# Substitutions at a nanobody interface with FlgB

The nanobody covered a largely helical surface of the bacterial flagellar basal body rod protein FlgB, formed by helices near both ends of the chain and by neighboring loops. All structures and binding effects were predicted by computation, and none was measured.

Target sequence: MTLFDKTIDTLSKSLDLHLLRQSVISDNIANAETPGFKARKVEFESELQRAVEANESGAMGPDVLSVEPNIVQDPHSEMGQDLNTVDMDREMAAMTKNEVQYSANTQMINKKFFFLKYAIGEGRN

Starting nanobody sequence: QVQLVESGGGSVQAGGSLRLSCAASGNTSGIFLMGWFRQGPGKEREGVASITLQAGSTYYTDSVKGRFTISQDNAKNTIYLQMNSLKPEDTAMYFCAGIWRGRNGGYYEPSKLYWGRGTQVTVSS

A model of the two together, with the target as the first chain:
Amino acid sequence: MTLFDKTIDTLSKSLDLHLLRQSVISDNIANAETPGFKARKVEFESELQRAVEANESGAMGPDVLSVEPNIVQDPHSEMGQDLNTVDMDREMAAMTKNEVQYSANTQMINKKFFFLKYAIGEGRN
Amino acid sequence: QVQLVESGGGSVQAGGSLRLSCAASGNTSGIFLMGWFRQGPGKEREGVASITLQAGSTYYTDSVKGRFTISQDNAKNTIYLQMNSLKPEDTAMYFCAGIWRGRNGGYYEPSKLYWGRGTQVTVSS
């Protein structure tokens, strides 16, 4: 297993997690006027970072590919009169932030792919 | 597991156009990134264009921007490279490459890089 393979695995996992987050944000937005609906958010960055650090140091720890996201009610949401906790301004901001992070990750994985020609030849027979 | 087959290469006069295809077969559901590399006479292999199959995010080397377009047909696991305004310096063996990551019985598999055999493009002055 080479270092660039782990980088690709990490970036691929991050794309999956950002897609999940986008889906949950979209669900929140679609239910912005649904009485009783409770907004949710997806958390994964701390667990992903911990796995990356463990893999890079050779320490025992979770594999990057096995990281599972945590889906919780957003603790910063305030309940409206219809018992709905969706805050549209917060959801739109989260969507934008997630889109920027996803785009940055797709650019990084595309660029890493281009440089594989330089890394592939570094190994020995 | 995965086989990549290029087609569409040939000879063309400068200023002409060619369209390359790369069809993936086998266990293709795990392919998430594909692209084109080329190797000219006496030169090292270099990246040309790439695309993330889920997001459709594209990346190009500077020397082909505005002249080449990468695209995909998700239903066929096929990518294309439309090559316009061809120059003699575009003469090279063009290779398709893809990165696969799969899931087997709840376990993630490490990413694998697959190469096609290549298709020759020759641009005469």
């Amino acid at each position: 297993m080479t270092l660039f393979d782990k980088t690709i695995d990490t970036l691929s996992k991050s794309l999956d997690l950002h897609l999940l987050r986008q889906s949950v944000i979209s669900d929140n937005i679609a239910n912005a006027e649904t009485p009783g609906f409770k907004a949710r958010k997806v958390e994964f960055e701390s667990e992903l970072q911990r796995a990356v650090e463990a893999n890079e140091s050779g320490a025992m720890g979770p594999d990057v590919l096995s990281v599972e996201p945590n889906i919780v009610q957003d603790p910063h949401s305030e309940m409206g009169q219809d018992l709905n906790t969706v805050d549209m301004d917060r959801e739109m901001a989260a969507m934008t932030k997630n889109e920027v992070q996803y785009s940055a990750n797709t650019q990084m994985i595309n660029k890493k792919f281009f440089f594989l020609k330089y890394a592939i030849g570094e190994g020995r027979n | 597991q995965v086989q990549l087959v290029e087609s569409g290469g040939g000879s063309v006069q400068a200023g002409g156009s060619l369209r390359l295809s790369c069809a993936a077969s086998g266990n293709t559901s795990g392919i998430f990134l594909m692209g084109w590399f080329r190797q000219g006479p006496g030169k090292e292999r270099e990246g040309v264009a790439s695309i993330t199959l889920q997001a459709g995010s594209t990346y190009y080397t500077d020397s082909v921007k505005g002249r080449f377009t990468i695209s995909q047909d998700n239903a066929k696991n096929t990518i294309y490279l439309q090559m316009n305004s061809l120059k003699p310096e575009d003469t090279a063996m063009y290779f398709c490459a893809g990165i696969w990551r799969g899931r087997n019985g709840g376990y993630y598999e490490p990413s694998k890089l697959y190469w096609g055999r290549g298709t020759q493009v020759t641009v005469s002055s």

Numbering ran sequentially along each chain, without an antibody scheme. Every substitution was in the binder, and each variant was compared with the baseline, the best design up to that point.

## G35Y

With G35Y, the binder was predicted to hold the target far less firmly. G35 in CDR1 had only grazed target F113, and the variant could not be placed reliably on FlgB. There was probably no room for an aromatic ring at this position.

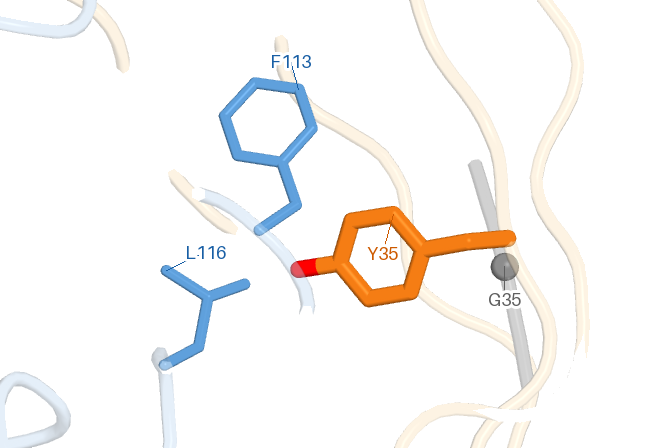
G35Y near target F113 and L116, with the old side chain in gray, the new one in orange and target residues in blue. Dashes in these pictures mark polar contacts in a single prediction; the text counts only contacts that most of the models share.

## Q54R and S57A

Carrying Q54R and S57A, the binder was expected to bind about as before, and the baseline stayed. In CDR2, position 54 exchanged packing against target L19 for a salt bridge to D16. Position 57 lost its hydrogen bonds to target T106 and N110 and simply rested against T106. Binder I99 and S111 also reached target L3, so gains and losses may have cancelled.

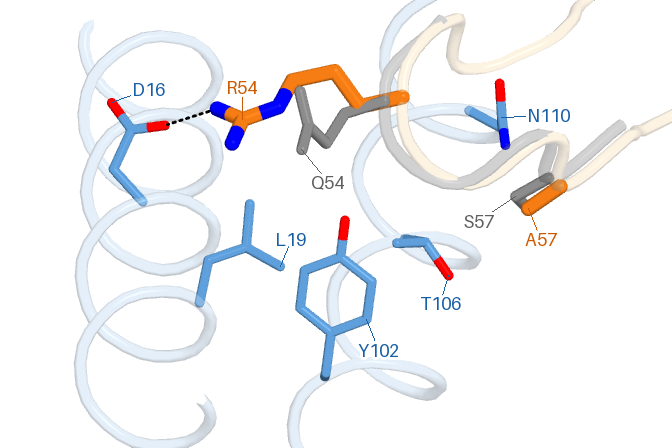
Q54R and S57A with target D16, L19, Y102, T106 and N110.

## I51V and A55K

I51V with A55K roughly tied the baseline in computed binding, and neither was kept. Either residue at CDR2 position 51 only brushed target N110. K55 retained the contact with target Y102 and extended to L19, presumably through its aliphatic stem. Binder E44 gained a salt bridge to target K117, but the added contacts brought no clear benefit.

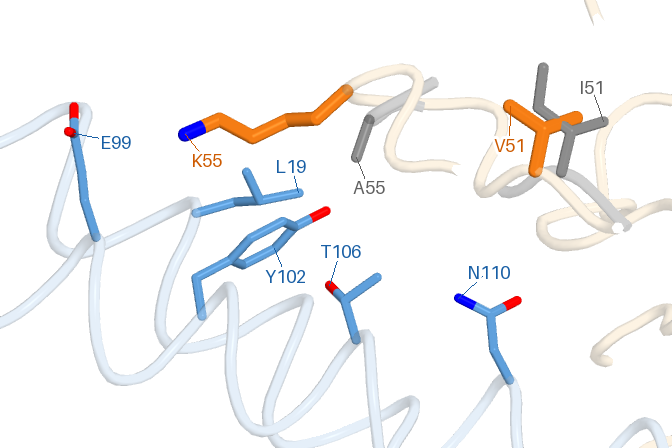
I51V and A55K with target L19, E99, Y102, T106 and N110.

## S50L and L113P

With S50L and L113P, the modelled hold on the target was far weaker. S50 in CDR2 had hydrogen-bonded to target N110 and lain against F113, while binder L113 in CDR3 had met target L116. No dependable binding arrangement emerged. Leucine lacks serine's hydroxyl and proline constrains the backbone, so either could have contributed.

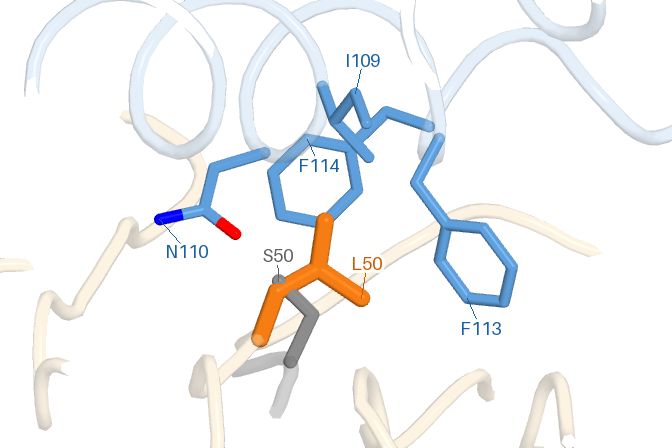
S50L beside target I109, N110, F113 and F114.

## R101S

After R101S, the binder was predicted to bind less readily. The CDR3 arginine had formed a salt bridge with target D16, hydrogen-bonded to S12 and pressed against S12 and L65. Serine preserved only the hydrogen bond, suggesting that arginine's charge and reach mattered.

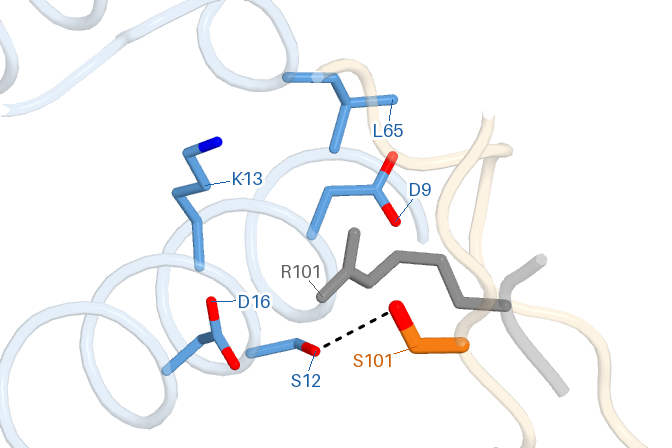
R101S with target D9, S12, K13, D16 and L65.

## G35N and G98V

G35N with G98V left the baseline a large advantage in predicted binding. Both glycines, in CDR1 and CDR3 respectively, had made glancing contact with target F113, and the variant had no well-defined position on FlgB. Added side chains may have crowded that ring or distorted the nanobody.

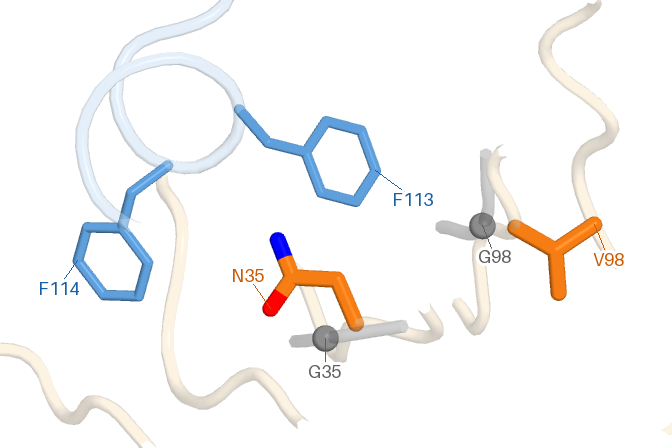
G35N and G98V near target F113 and F114.

## L33N and G106Y

With L33N and G106Y, the binder was predicted to hold the target more firmly, and this variant became the baseline. G106 in CDR3 had made no lasting contact, whereas Y106 lay against target L20, E68 and P69 and formed a backbone hydrogen bond to K13. In CDR1, N33 kept leucine's contact with target F113 and added I109. Binder I51 and T52 also gained hydrogen bonds to target N110. The tyrosine ring plausibly helped by covering more surface, although this variant did not separate the two substitutions.

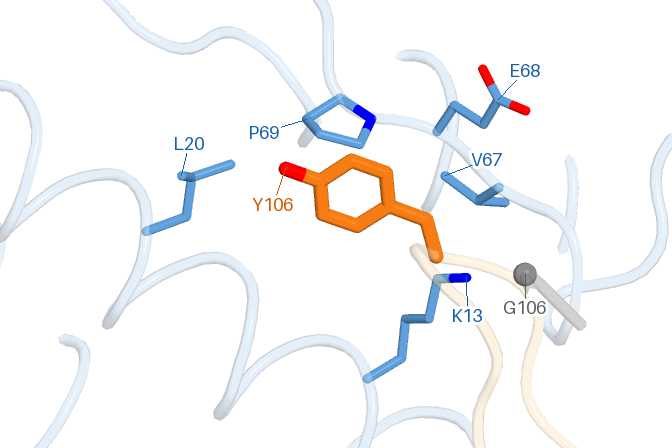
G106Y with target K13, L20, V67, E68 and P69, the old binder superimposed on the new pose.

## L113F

Given L113F, the binder was expected to bind more readily, and the substitution was carried forward. The CDR3 leucine had contacted target L116 and A119. Phenylalanine kept both and reached F4 and D5, so its larger ring appeared to bridge the two ends of the target chain. Elsewhere, new hydrogen bonds included binder R45 to target K117 and binder Y107 to target E68, while binder T61 lost contact with target F114.

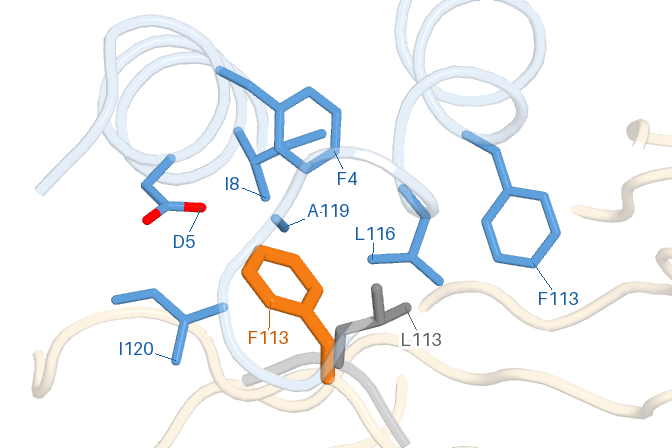
Binder L113F among target F4, D5, I8, F113, L116, A119 and I120.

## A97M and R101G

Against the baseline, A97M with R101G was at a large disadvantage in computed binding. In CDR3, M97 kept alanine's contact with target F113 and added L116, but G101 lost the salt bridge to target D16 and merely skimmed S12. The binder shifted, and its R103 also lost a bridge to D16, while S50 and Q54 lost packing against target N110 and L19, respectively. Removing the arginine probably contributed, as with R101S, and methionine's bulk may have added strain.

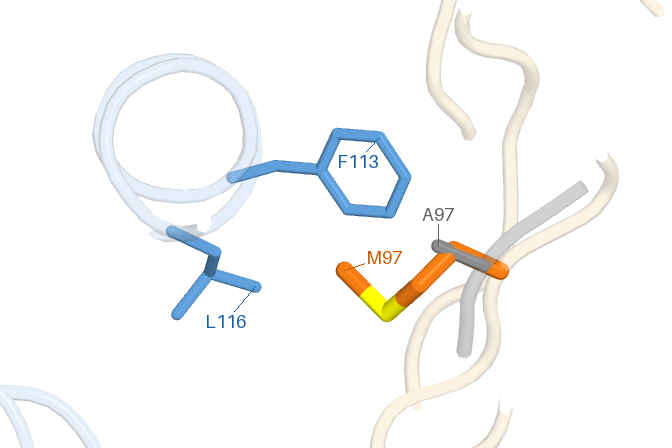
A97M beside target F113 and L116.

## Y107R

With Y107R, the modelled binder held the target about as firmly, so tyrosine stayed. Y107 in CDR3 had leaned on target S66 and hydrogen-bonded to E68. Arginine replaced these contacts with a salt bridge to E68, apparently an even exchange on this target loop.

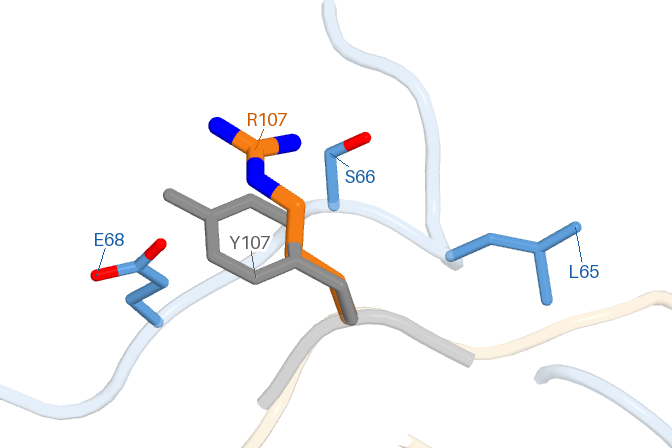
Y107R with target L65, S66 and E68.

## G35D and F113W

Bearing G35D and F113W, the binder was predicted to bind far less readily. Binder F113 had fitted against target F4, D5, L116 and A119, and binder G35 had sat at the edge of target F113. The variant yielded no trustworthy complex. A charged side chain in a tight space at position 35 was a likely cause, given the earlier results there, and tryptophan's own effect remained unknown.

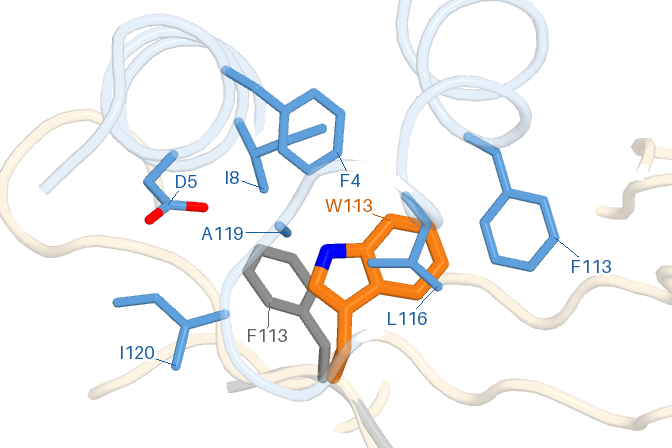
Binder F113W among target F4, D5, I8, F113, L116, A119 and I120, the variant superimposed on the earlier design's pose.

## A55V and Y59H

A55V with Y59H had the advantage over the baseline in predicted binding, and both CDR2 substitutions were kept. Alanine had touched target Y102, whereas valine also reached L19 and T106. H59 contacted target N110, K111 and F114 as tyrosine had, and binder W115 gained a backbone hydrogen bond to target N125. Compact, branched valine may have suited this largely nonpolar patch better than the earlier lysine, but neither substitution was tested alone.

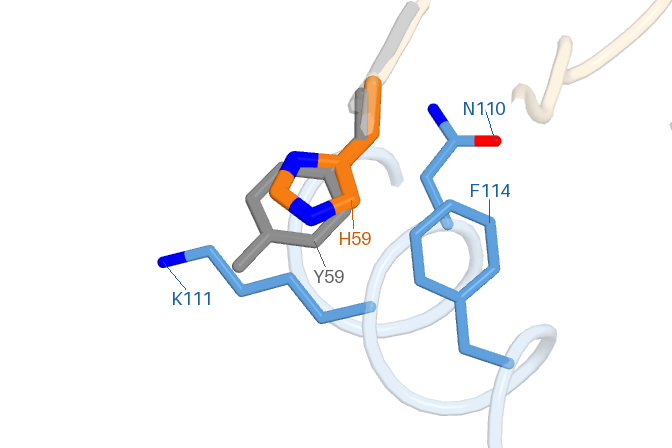
Y59H against target N110, K111 and F114.

## Y106G

With Y106G, the binder was computed to hold the target less firmly, and tyrosine was retained. The reversion removed the packing against target L20, E68 and P69 and the backbone hydrogen bond to K13. Neighboring binder residues R103, Y107 and Y108 lost bonds to target D16, E68 and L65, respectively. Gains elsewhere, such as binder F37 meeting target K117, did not compensate. This isolated a contribution from Y106, which probably also steadied CDR3.

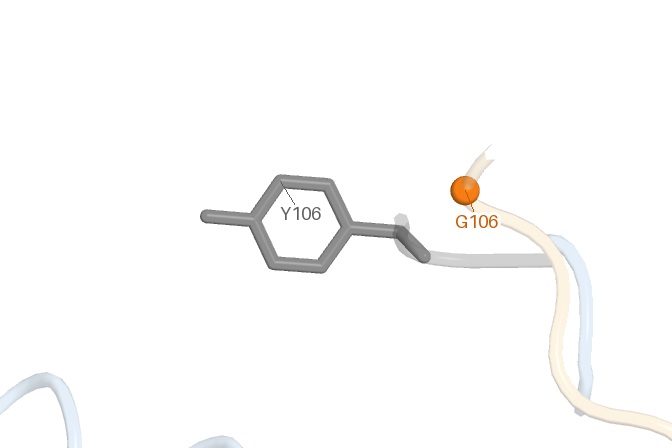
Y106G, with the old binder superimposed on the new pose and no target residue near enough to be drawn.

## G98T

After G98T, the binder was expected to bind far less readily. Glycine's faint contact with target F113 vanished, and threonine found no consistent partner. Binder N33, V55 and Y107 lost contact with target F113, Y102 and S66, respectively. Losses across all three CDRs suggested that a branched side chain at the base of CDR3 disturbed the wider binding surface.

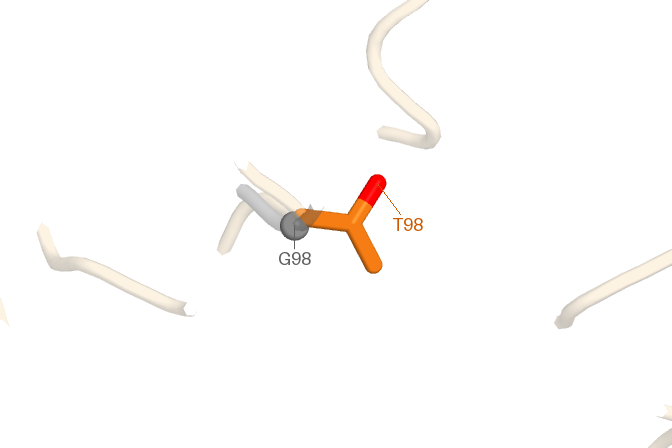
G98T, with the old binder superimposed on the new pose and no target residue within drawing distance.

## S50L

S50L alone gave the baseline a large advantage in modelled binding. S50 had hydrogen-bonded to target N110 while fitting against N110 and F113, and with leucine the binder's placement became uncertain. The lost hydroxyl, the added bulk or both were likely responsible. S50L could therefore have accounted for the earlier result with L113P, leaving proline's effect unresolved.

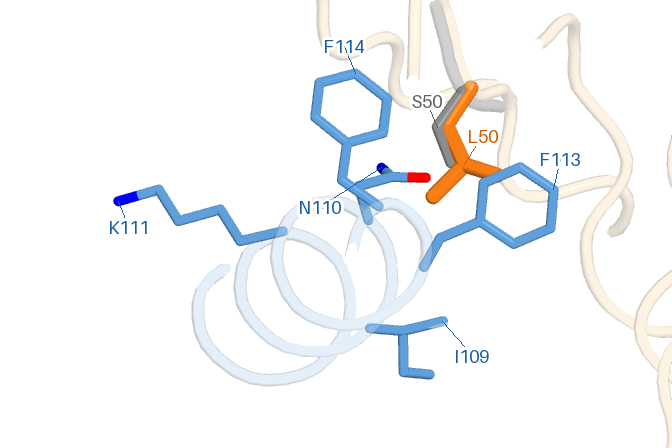
S50L near target I109, N110, K111, F113 and F114, the variant superimposed on the earlier design's pose.

## L33N, A55V, Y59H, G106Y and L113F together

The best design carried these five substitutions. Its predicted binding was far better than that of the start, and its interface was modelled with confidence.

Final nanobody sequence: QVQLVESGGGSVQAGGSLRLSCAASGNTSGIFNMGWFRQGPGKEREGVASITLQVGSTHYTDSVKGRFTISQDNAKNTIYLQMNSLKPEDTAMYFCAGIWRGRNGYYYEPSKFYWGRGTQVTVSS

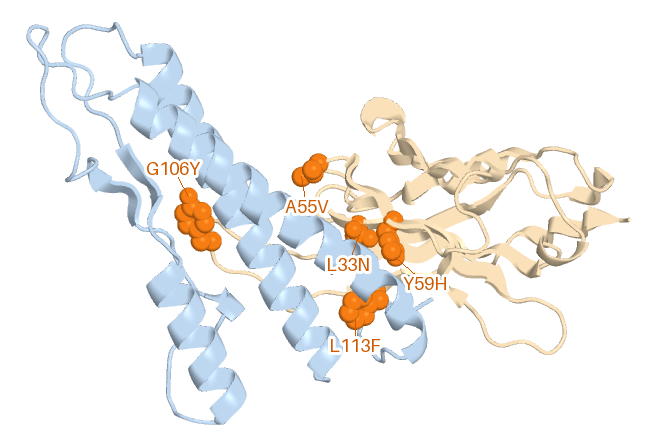
The whole final complex, with the target in pale blue, the binder in pale orange and side chains differing from the start as orange spheres.

The predictions favored aromatic side chains at two CDR3 positions: tyrosine at 106, against target L20, E68 and P69, and phenylalanine at 113, spanning target F4 and L116. They also favored arginine at 101, which shared target D16 with binder R103. Position 107 accepted either tyrosine or arginine as a partner for target E68.

In CDR2, they favored a small, polar serine at 50, within a group of hydrogen bonds to target N110. Valine at 55, facing target L19 and Y102, and histidine at 59 were supported as a pair, and asparagine at 33 only alongside Y106.

Around target F113, the predictions favored leaving room, with glycine at binder positions 35 and 98. They argued against enlarging positions 35, 50 or 98, and against trimming R101 or Y106.